The target was RNA polymerase factor sigma-70 from Eubacteriales, a member of the family that directs bacterial RNA polymerase to promoters. The site was a mostly helical surface in the C-terminal part of the sequence, where leucines and aromatic side chains lay among charged residues.

Target sequence: MEDEKLVRRLQKGSRTALEQAINRYTAYVSTIVWRTLGAAATREDTEEVVSDVFLSLWSHAHELDPKQGLRPWLGAVARNRATDCLRKTKPTVPLPEDDGPSQAEGPEETAAAKDQAERLWQAVDGLGEPDRTLFLRHYYYGEKLSEAVRGLGLSTGAARIRLSRGRKKLREILTKGGEGL

Starting minibinder, 72 residues: GKEEKRRLMERALILGPILVAVFRSEEDPVSAEDLAIGKSQMESLPELFSYAVSPDDEAAIEAMARYHRAFQ

In silico complex, binder last:
Amino acid sequence: MEDEKLVRRLQKGSRTALEQAINRYTAYVSTIVWRTLGAAATREDTEEVVSDVFLSLWSHAHELDPKQGLRPWLGAVARNRATDCLRKTKPTVPLPEDDGPSQAEGPEETAAAKDQAERLWQAVDGLGEPDRTLFLRHYYYGEKLSEAVRGLGLSTGAARIRLSRGRKKLREILTKGGEGL
Amino acid sequence: GKEEKRRLMERALILGPILVAVFRSEEDPVSAEDLAIGKSQMESLPELFSYAVSPDDEAAIEAMARYHRAFQ
């Protein structure tokens, strides 16, 4: 449903409405803040800006239009607060450059994230058929197990066993740093 | 490249639900030690996502938000 009721409750000072807004939008706000701050910022910097965004929501709830919801407002504030954070942490008097972040840290962190994602993807791909298809249908596409087994020659009972074994295999690979392959 | 970023975006969107399934399954509870490792893996996805995904792609941003919330 829409955020209209949530906004109206925020405007009346409801603390439970604030908690609901945080639960609903923390990941959205965090993604925008993290993207705006870039590789130069620590996770603590990101968490601090995200906290500031929700404090601003609480303080400025009267400015919201209940019909437009929280998302556009939170997005704009998140971008503005993160941009302000960048400027405070970058320029020291007299001479940091405009907004040029360090290149060395960005590419290296992106490369590490790509390596982790590739290892996980290869582990999923390495489950083989029918398990790979079953994993994607059930967990990624959100299909019920009775539908996810279609065309695979599996009962739902057999599929549940395969999913359990696959989860344990992936967990073992991921917790051992990928050495088991 | 543009094709590389598209592939990385698609993989990041698949990896979120897989990490939730592996580390937050009700049927296969994990130790606190293993959960901490899974949290570290989940924390790398926003960085990859920022590299691969346009900030205008609201569907992809919402999907990542769902996975992050489900993992908490």

All structures and binding effects described here came from computation, and none was measured.

At the start, the binder's first helix laid Ile14, Leu15, Ile18, Val22 and Phe23 across a patch that included target Leu120, Trp121, Val124, Tyr140, Leu170 and Leu174. In the following loop, binder Glu27 and Asp28 both formed salt bridges with target Arg167. Helix 2 ran from target Thr175 toward Thr110, and helix 3 reached target Ala27, Tyr28 and Arg71. Each round added mutations to the best design so far, called the reference, and was judged against it.

Round 1 tried E27D and R69L, and predicted binding was sharply reduced. Binder Glu27 had paired with target Arg167, while Arg69 in helix 3 had no stable partner. Aspartate keeps the charge but is one methylene shorter, so it may have reached the arginine less well. The variant could not be placed reliably on the target, which left that idea unconfirmed.

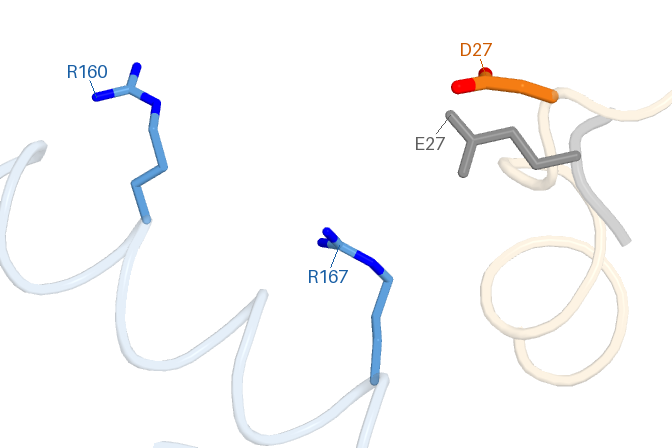
E27D beside target Arg160 and Arg167, with the old side chain in gray, the new one in orange and target residues in blue. Dashes in these pictures mark polar contacts in a single prediction; the discussion ignores those that don't recur across predictions.

With S50Y and Y67F, round 2 underperformed in silico. Binder Ser50 in helix 2 had hydrogen-bonded to target Arg35, and the much larger tyrosine found no lasting contact. In helix 3, Phe67 only grazed target Arg71. The binder shifted and its Glu58 lost the salt bridge to that arginine, so two polar interactions went with little in return.

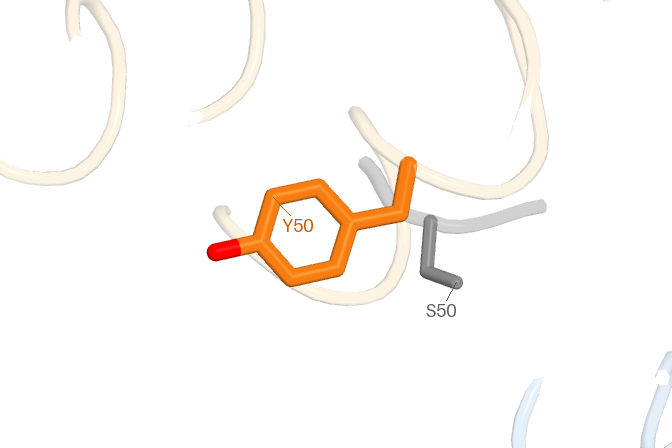
S50Y, with the old binder laid onto the new pose and no target residue near enough to draw.

Round 3 combined E27D with D28Y, and the predicted effect was strongly negative. Binder Asp28 had hydrogen-bonded to target Ser164 as well as sharing Arg167 with its neighbour. Shortening one acid and replacing the other with a neutral ring plausibly loosened the loop's hold on the arginine, though no dependable model of the complex emerged.

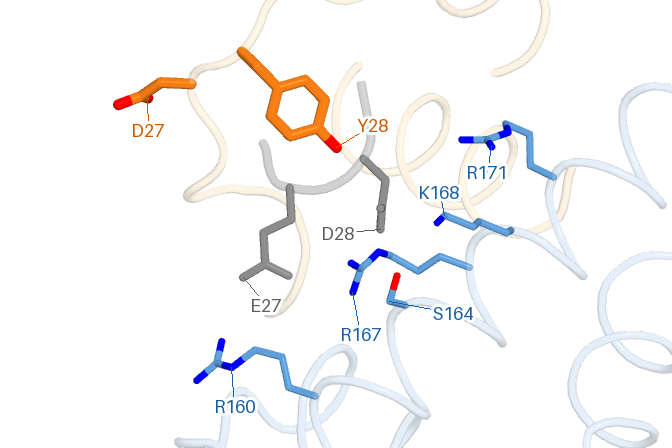
D28Y and E27D, overlaid on the earlier pose near target Ser164, Arg167 and Lys168.

Round 4, carrying E27R, Y51Q and E58D, reduced predicted binding. The mutations put a positive charge where the binder had faced target Arg167, removed the ring that had rested on target Thr110, and shortened the acid paired with target Arg71. Any of these could have hurt, and the binder's position was too uncertain to separate them.

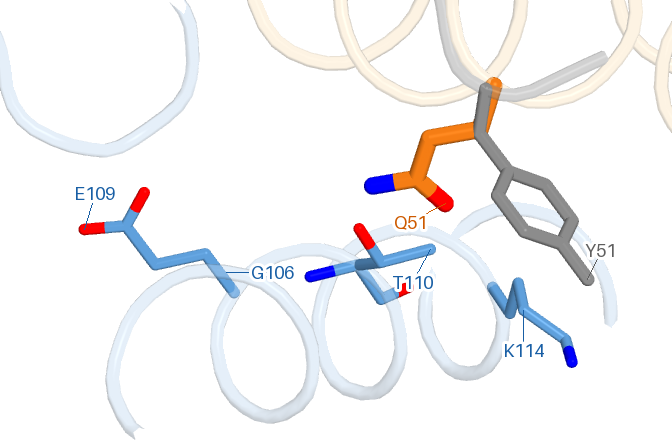
Y51Q, overlaid on the earlier pose near target Glu109, Thr110 and Lys114.

L8F, D28E and Y67F made up round 5, which underperformed the reference in silico. Binder Leu8 had lain against target Lys114, Asp28 had engaged target Ser164 and Arg167, and Tyr67 had no regular partner. The new contacts could not be established. Keeping the loop's negative charge was not enough to protect this combination.

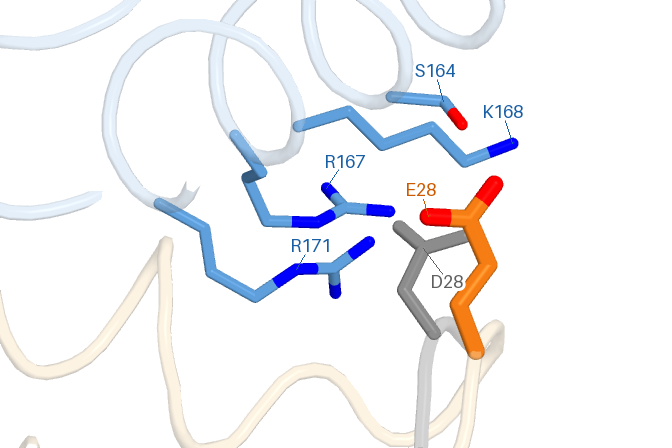
D28E, overlaid on the earlier pose among target Ser164, Arg167, Lys168 and Arg171.

In round 6, F49H, A65V and H68I had a negative predicted effect. Of the three original binder residues, only Ala65 in helix 3 had consistently touched the target, at Ala27. A branched valine may have been too bulky there, but without a trustworthy placement the contacts did not explain the result.

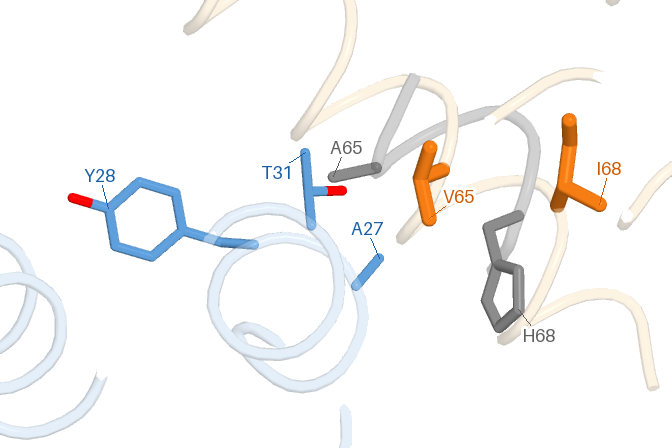
A65V and H68I, overlaid on the earlier pose near target Ala27, Tyr28 and Thr31.

Round 7 introduced L15V, F23W and E47D, and underperformed badly in silico. Binder Leu15 had fitted against target Ala117, Leu120 and Trp121, and Phe23 against target Leu174 and Thr175. Shrinking one hydrophobic side chain while enlarging the other probably spoiled the fit of helix 1, and Asp47 retained a negative charge at a position that had sat close to target Glu109. No clear binding mode was found.

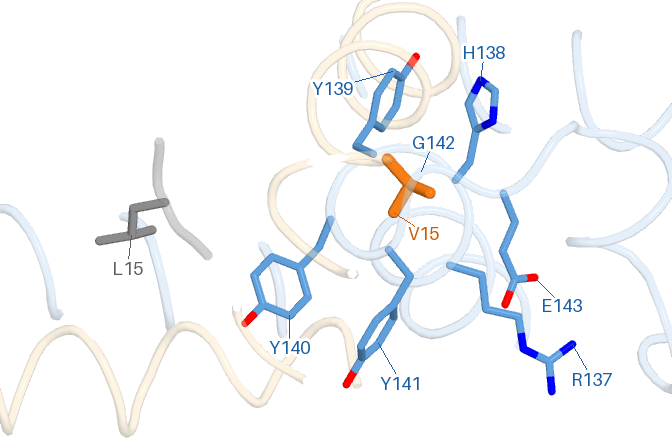
L15V, overlaid on the earlier pose, with target residues Arg137 through Glu143.

Round 8 introduced Q41L, E47P and D56G, and outperformed the reference in silico. In helix 2, Gln41 had only brushed target Gln116 and Leu174, whereas Leu41 settled against both and against Leu120, extending the nonpolar interface. Pro47 made little contact with target Glu109 but removed the like charge beside it. Binder position 56, in a loop, stayed clear of the target. The added packing and the relief of repulsion were both plausible contributors, and the gain came despite a shift that broke the salt bridge from binder Glu58 to target Arg71. All three mutations entered the reference.

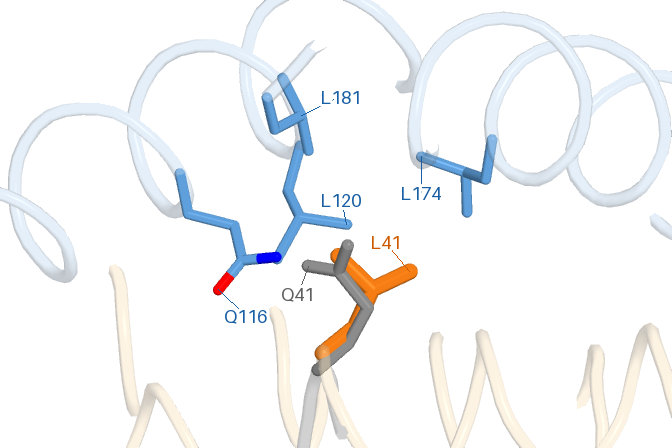
Q41L near target Gln116, Leu120 and Leu174, with the old binder laid onto the new pose.

K2L, F23L and L48Y followed in round 9, where predicted binding fell steeply. Binder Phe23 had covered target Arg171, Leu174 and Thr175, Leu48 had sat against target Ala113 and Lys114, and Lys2 had merely skimmed target Asp98. Leucine offers less surface than phenylalanine, and tyrosine needs more room than leucine, so either swap could have disturbed the packing. The variant had no reliable placement to check this against.

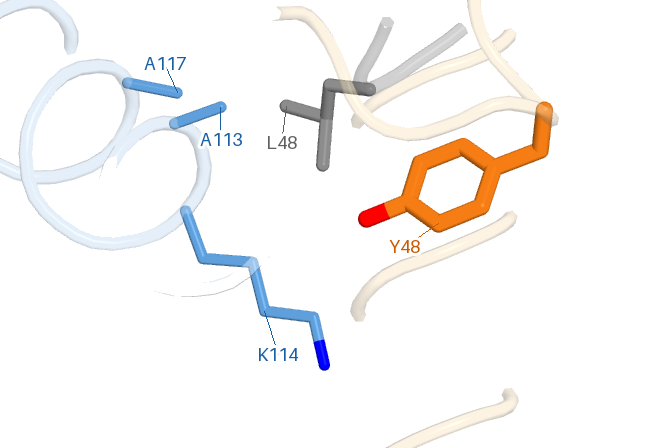
L48Y, overlaid on the earlier pose near target Ala113, Lys114 and Ala117.

For I14V, D34S and S44I in round 10, the predicted effect was large and negative. All three replaced interface residues: binder Ile14 had lain on target Trp121 and Tyr140, Asp34 on target Arg171 and Thr175, and Ser44 had hydrogen-bonded to target Gln116. Trimming two side chains and removing a hydroxyl may have cost too much at once, although the resulting complex was too uncertain to interpret.

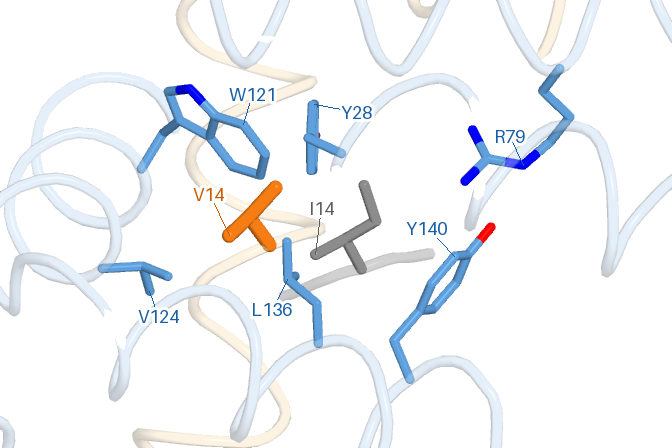
I14V, overlaid on the earlier pose near target Trp121, Val124, Leu136 and Tyr140.

Round 11 paired S40R with P46V, and predicted binding improved. Neither new helix 2 side chain held a steady contact, and previously Ser40 had only grazed target Gln116. The binder did move, bringing its Leu45 onto target Leu120, while target Gln116 lost its packing with binder Leu41 and its hydrogen bond with Ser44. Trading those for a leucine-to-leucine contact may have helped, but the contacts did not show how the mutations caused it. Both were carried forward.

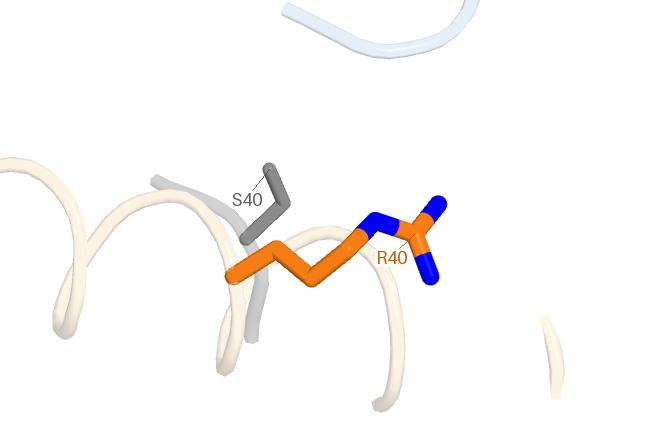
S40R, with the old binder laid onto the new pose and no target residue close enough to show.

The round 12 variant, D28W with P55W, underperformed in silico. Binder Trp28 leaned on target Ser164 and Lys168 but gave up the salt bridge to Arg167, and Trp55, like the proline before it, found no partner. As the binder shifted, its Phe23, Val30 and Asp34 all came away from target Arg171. The new aromatic surface apparently did not repay those losses.

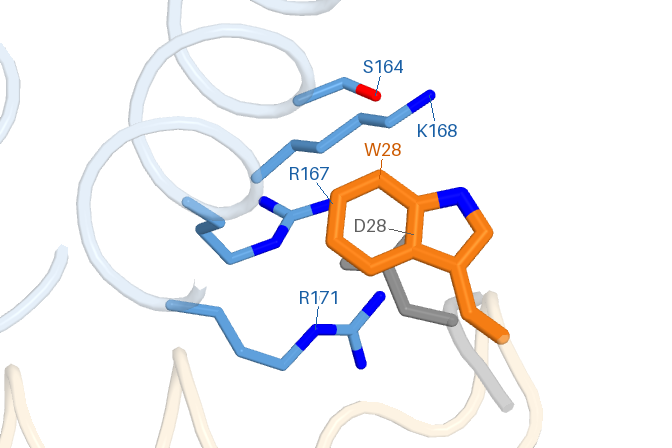
D28W among target Ser164, Arg167, Lys168 and Arg171, with the old binder laid onto the new pose.

Round 13 tested L8Y, D28H and I37V, with a negative predicted effect. Binder Tyr8 kept the contact with target Lys114 and added a hydrogen bond to Glu118, and Val37 still reached target Thr175. Binder His28, however, lost the salt bridge to target Arg167 and only brushed Lys168 and Arg171. That was the likeliest cost, since a mostly neutral histidine is a poor substitute for a carboxylate among basic residues.

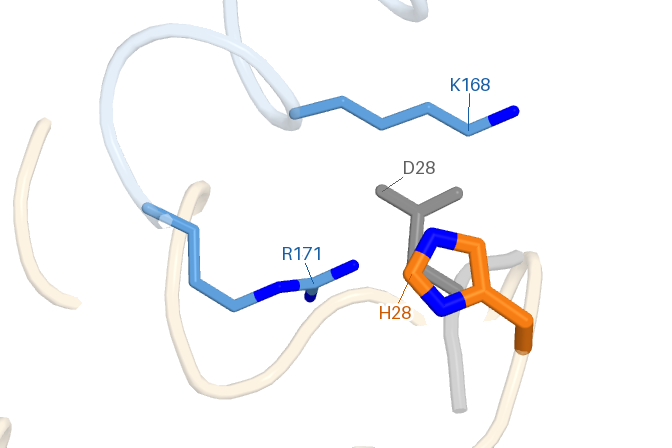
D28H near target Lys168 and Arg171, with the old binder laid onto the new pose.

In round 14, G1L, L15W and G56E greatly reduced predicted binding. Binder positions 1 and 56 had no stable contacts before or after. Trp15 kept the leucine's contacts with target Leu120 and Trp121 and added Val124, which looked favorable locally. Yet in helix 2, Leu41, Leu48 and Tyr51 lost target Leu120, Lys114 and Thr110, respectively. The bulky indole may have propped the neighbouring helix away from the surface.

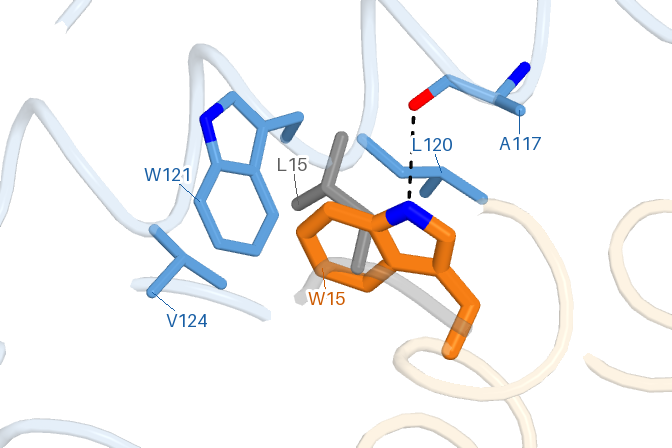
L15W among target Ala117, Leu120, Trp121 and Val124.

Round 15 tested M64F and H68R, with a positive predicted effect. Neither original helix 3 residue had engaged the target consistently. Phe64 now rested against target Trp34, and Arg68 lightly touched target Trp34 and Gly38, while binder Ser44 slipped off target Gln116. The new aromatic pairing seemed the more likely source of the gain, though it was never tested alone. The reference took both mutations.

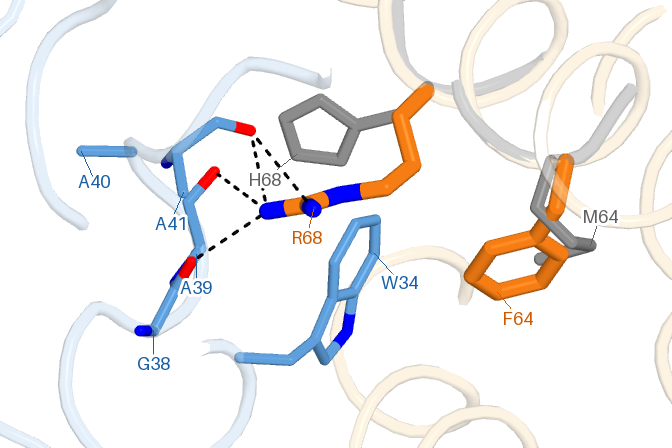
H68R and M64F near target Trp34 and Gly38, with the old binder laid onto the new pose.

With K2E, M9K and P17A, round 16 outperformed the reference in silico. Binder positions 2 and 9 remained without steady contacts. Pro17 had touched target Tyr139 and Tyr140, and Ala17 kept only the latter, but binder Glu10 and Leu13 now joined it around that ring. Meanwhile binder Leu48 lost target Ala113. Proline cannot donate a backbone hydrogen bond, so replacing it may have let helix 1 sit more evenly against the tyrosine, although the charge changes could also have contributed. All three were kept.

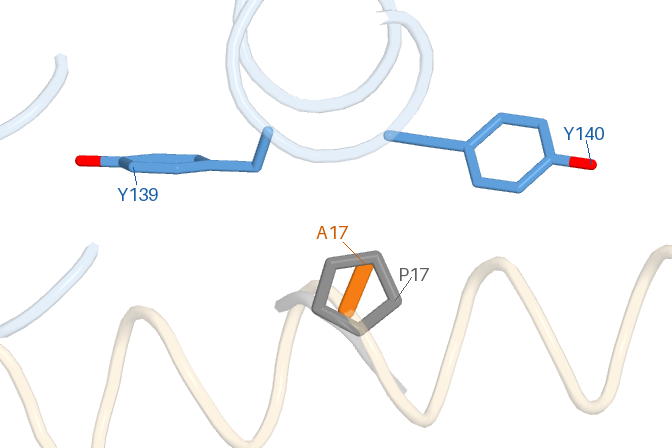
P17A beside target Tyr139 and Tyr140, with the old binder laid onto the new pose.

I18P and A21V, in round 17, underperformed by a wide margin in silico. Binder Ile18 had nestled against target Val124 and Phe135, and Ala21 against target Tyr139. A proline here would be expected both to remove hydrophobic bulk and to distort helix 1, and valine may have crowded the tyrosine. The variant yielded no convincing bound arrangement.

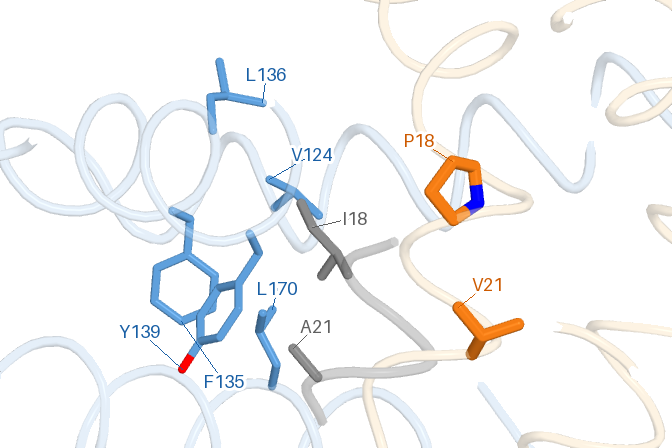
I18P and A21V, overlaid on the earlier pose near target Val124, Phe135 and Tyr139.

Round 18 brought I18W and E27Y, and predicted binding was reduced. Binder Trp18 retained target Val124 and Phe135, added Trp121 and Leu136, and hydrogen-bonded to the Phe135 backbone. Binder Tyr27, though, made only glancing contact with target Arg167, where glutamate had formed a salt bridge, and Ser25 picked up a hydrogen bond to that arginine instead. The lost charge pair, or the shift that accompanied the larger rings, may have outweighed the added contacts.

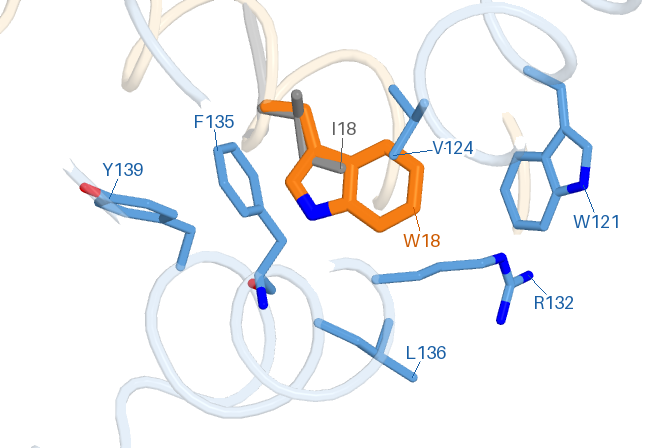
I18W among target Trp121, Val124, Phe135 and Leu136, with the old binder laid onto the new pose.

The best design overall was the one from round 16, carrying K2E, M9K, P17A, S40R, Q41L, P46V, E47P, D56G, M64F and H68R. It far outperformed the starting design in silico, and its interface was modelled with confidence.

Final sequence: GEEEKRRLKERALILGAILVAVFRSEEDPVSAEDLAIGKRLMESLVPLFSYAVSPGDEAAIEAFARYRRAFQ

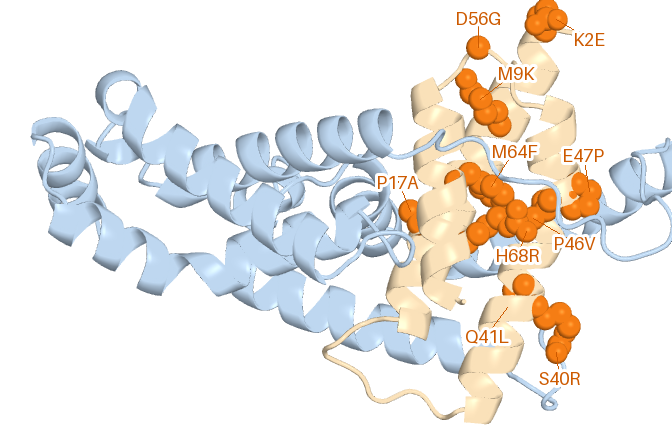
The final complex, with the target in pale blue, the binder in pale orange and side chains that differ from the start as orange spheres.

For this target, the predictions favored a first helix with medium-sized aliphatic side chains, Ile14, Leu15 and Ile18, on the patch formed by target Leu120, Trp121, Val124 and Phe135. Binder Val22 and Phe23 continued that face onto target Leu170, Arg171 and Leu174, with small alanines at 17 and 21 against target Tyr140 and Tyr139. On helix 2, the preferred design had leucines at 41 and 45 meeting target Leu120, and no acid at 47 to oppose target Glu109. Phenylalanine at binder position 64 accompanied a gain, though its contact with target Trp34 did not persist in the final model.

Around that core, the predictions favored complementary charges: binder Glu4 with target Lys114, binder Arg11 with target Glu118, and binder Glu27 and Asp28 with target Arg167. Every variant that altered either loop acid did worse, even when the charge was conserved. The other changes to avoid were shrinking or enlarging binder Leu15 or Phe23, trimming Ile14, and putting proline or tryptophan at 18. Because mutations always came in groups, these preferences were inferred from combinations, but they pointed toward keeping the loop's salt bridges and adding nonpolar contact beside the core without overfilling it.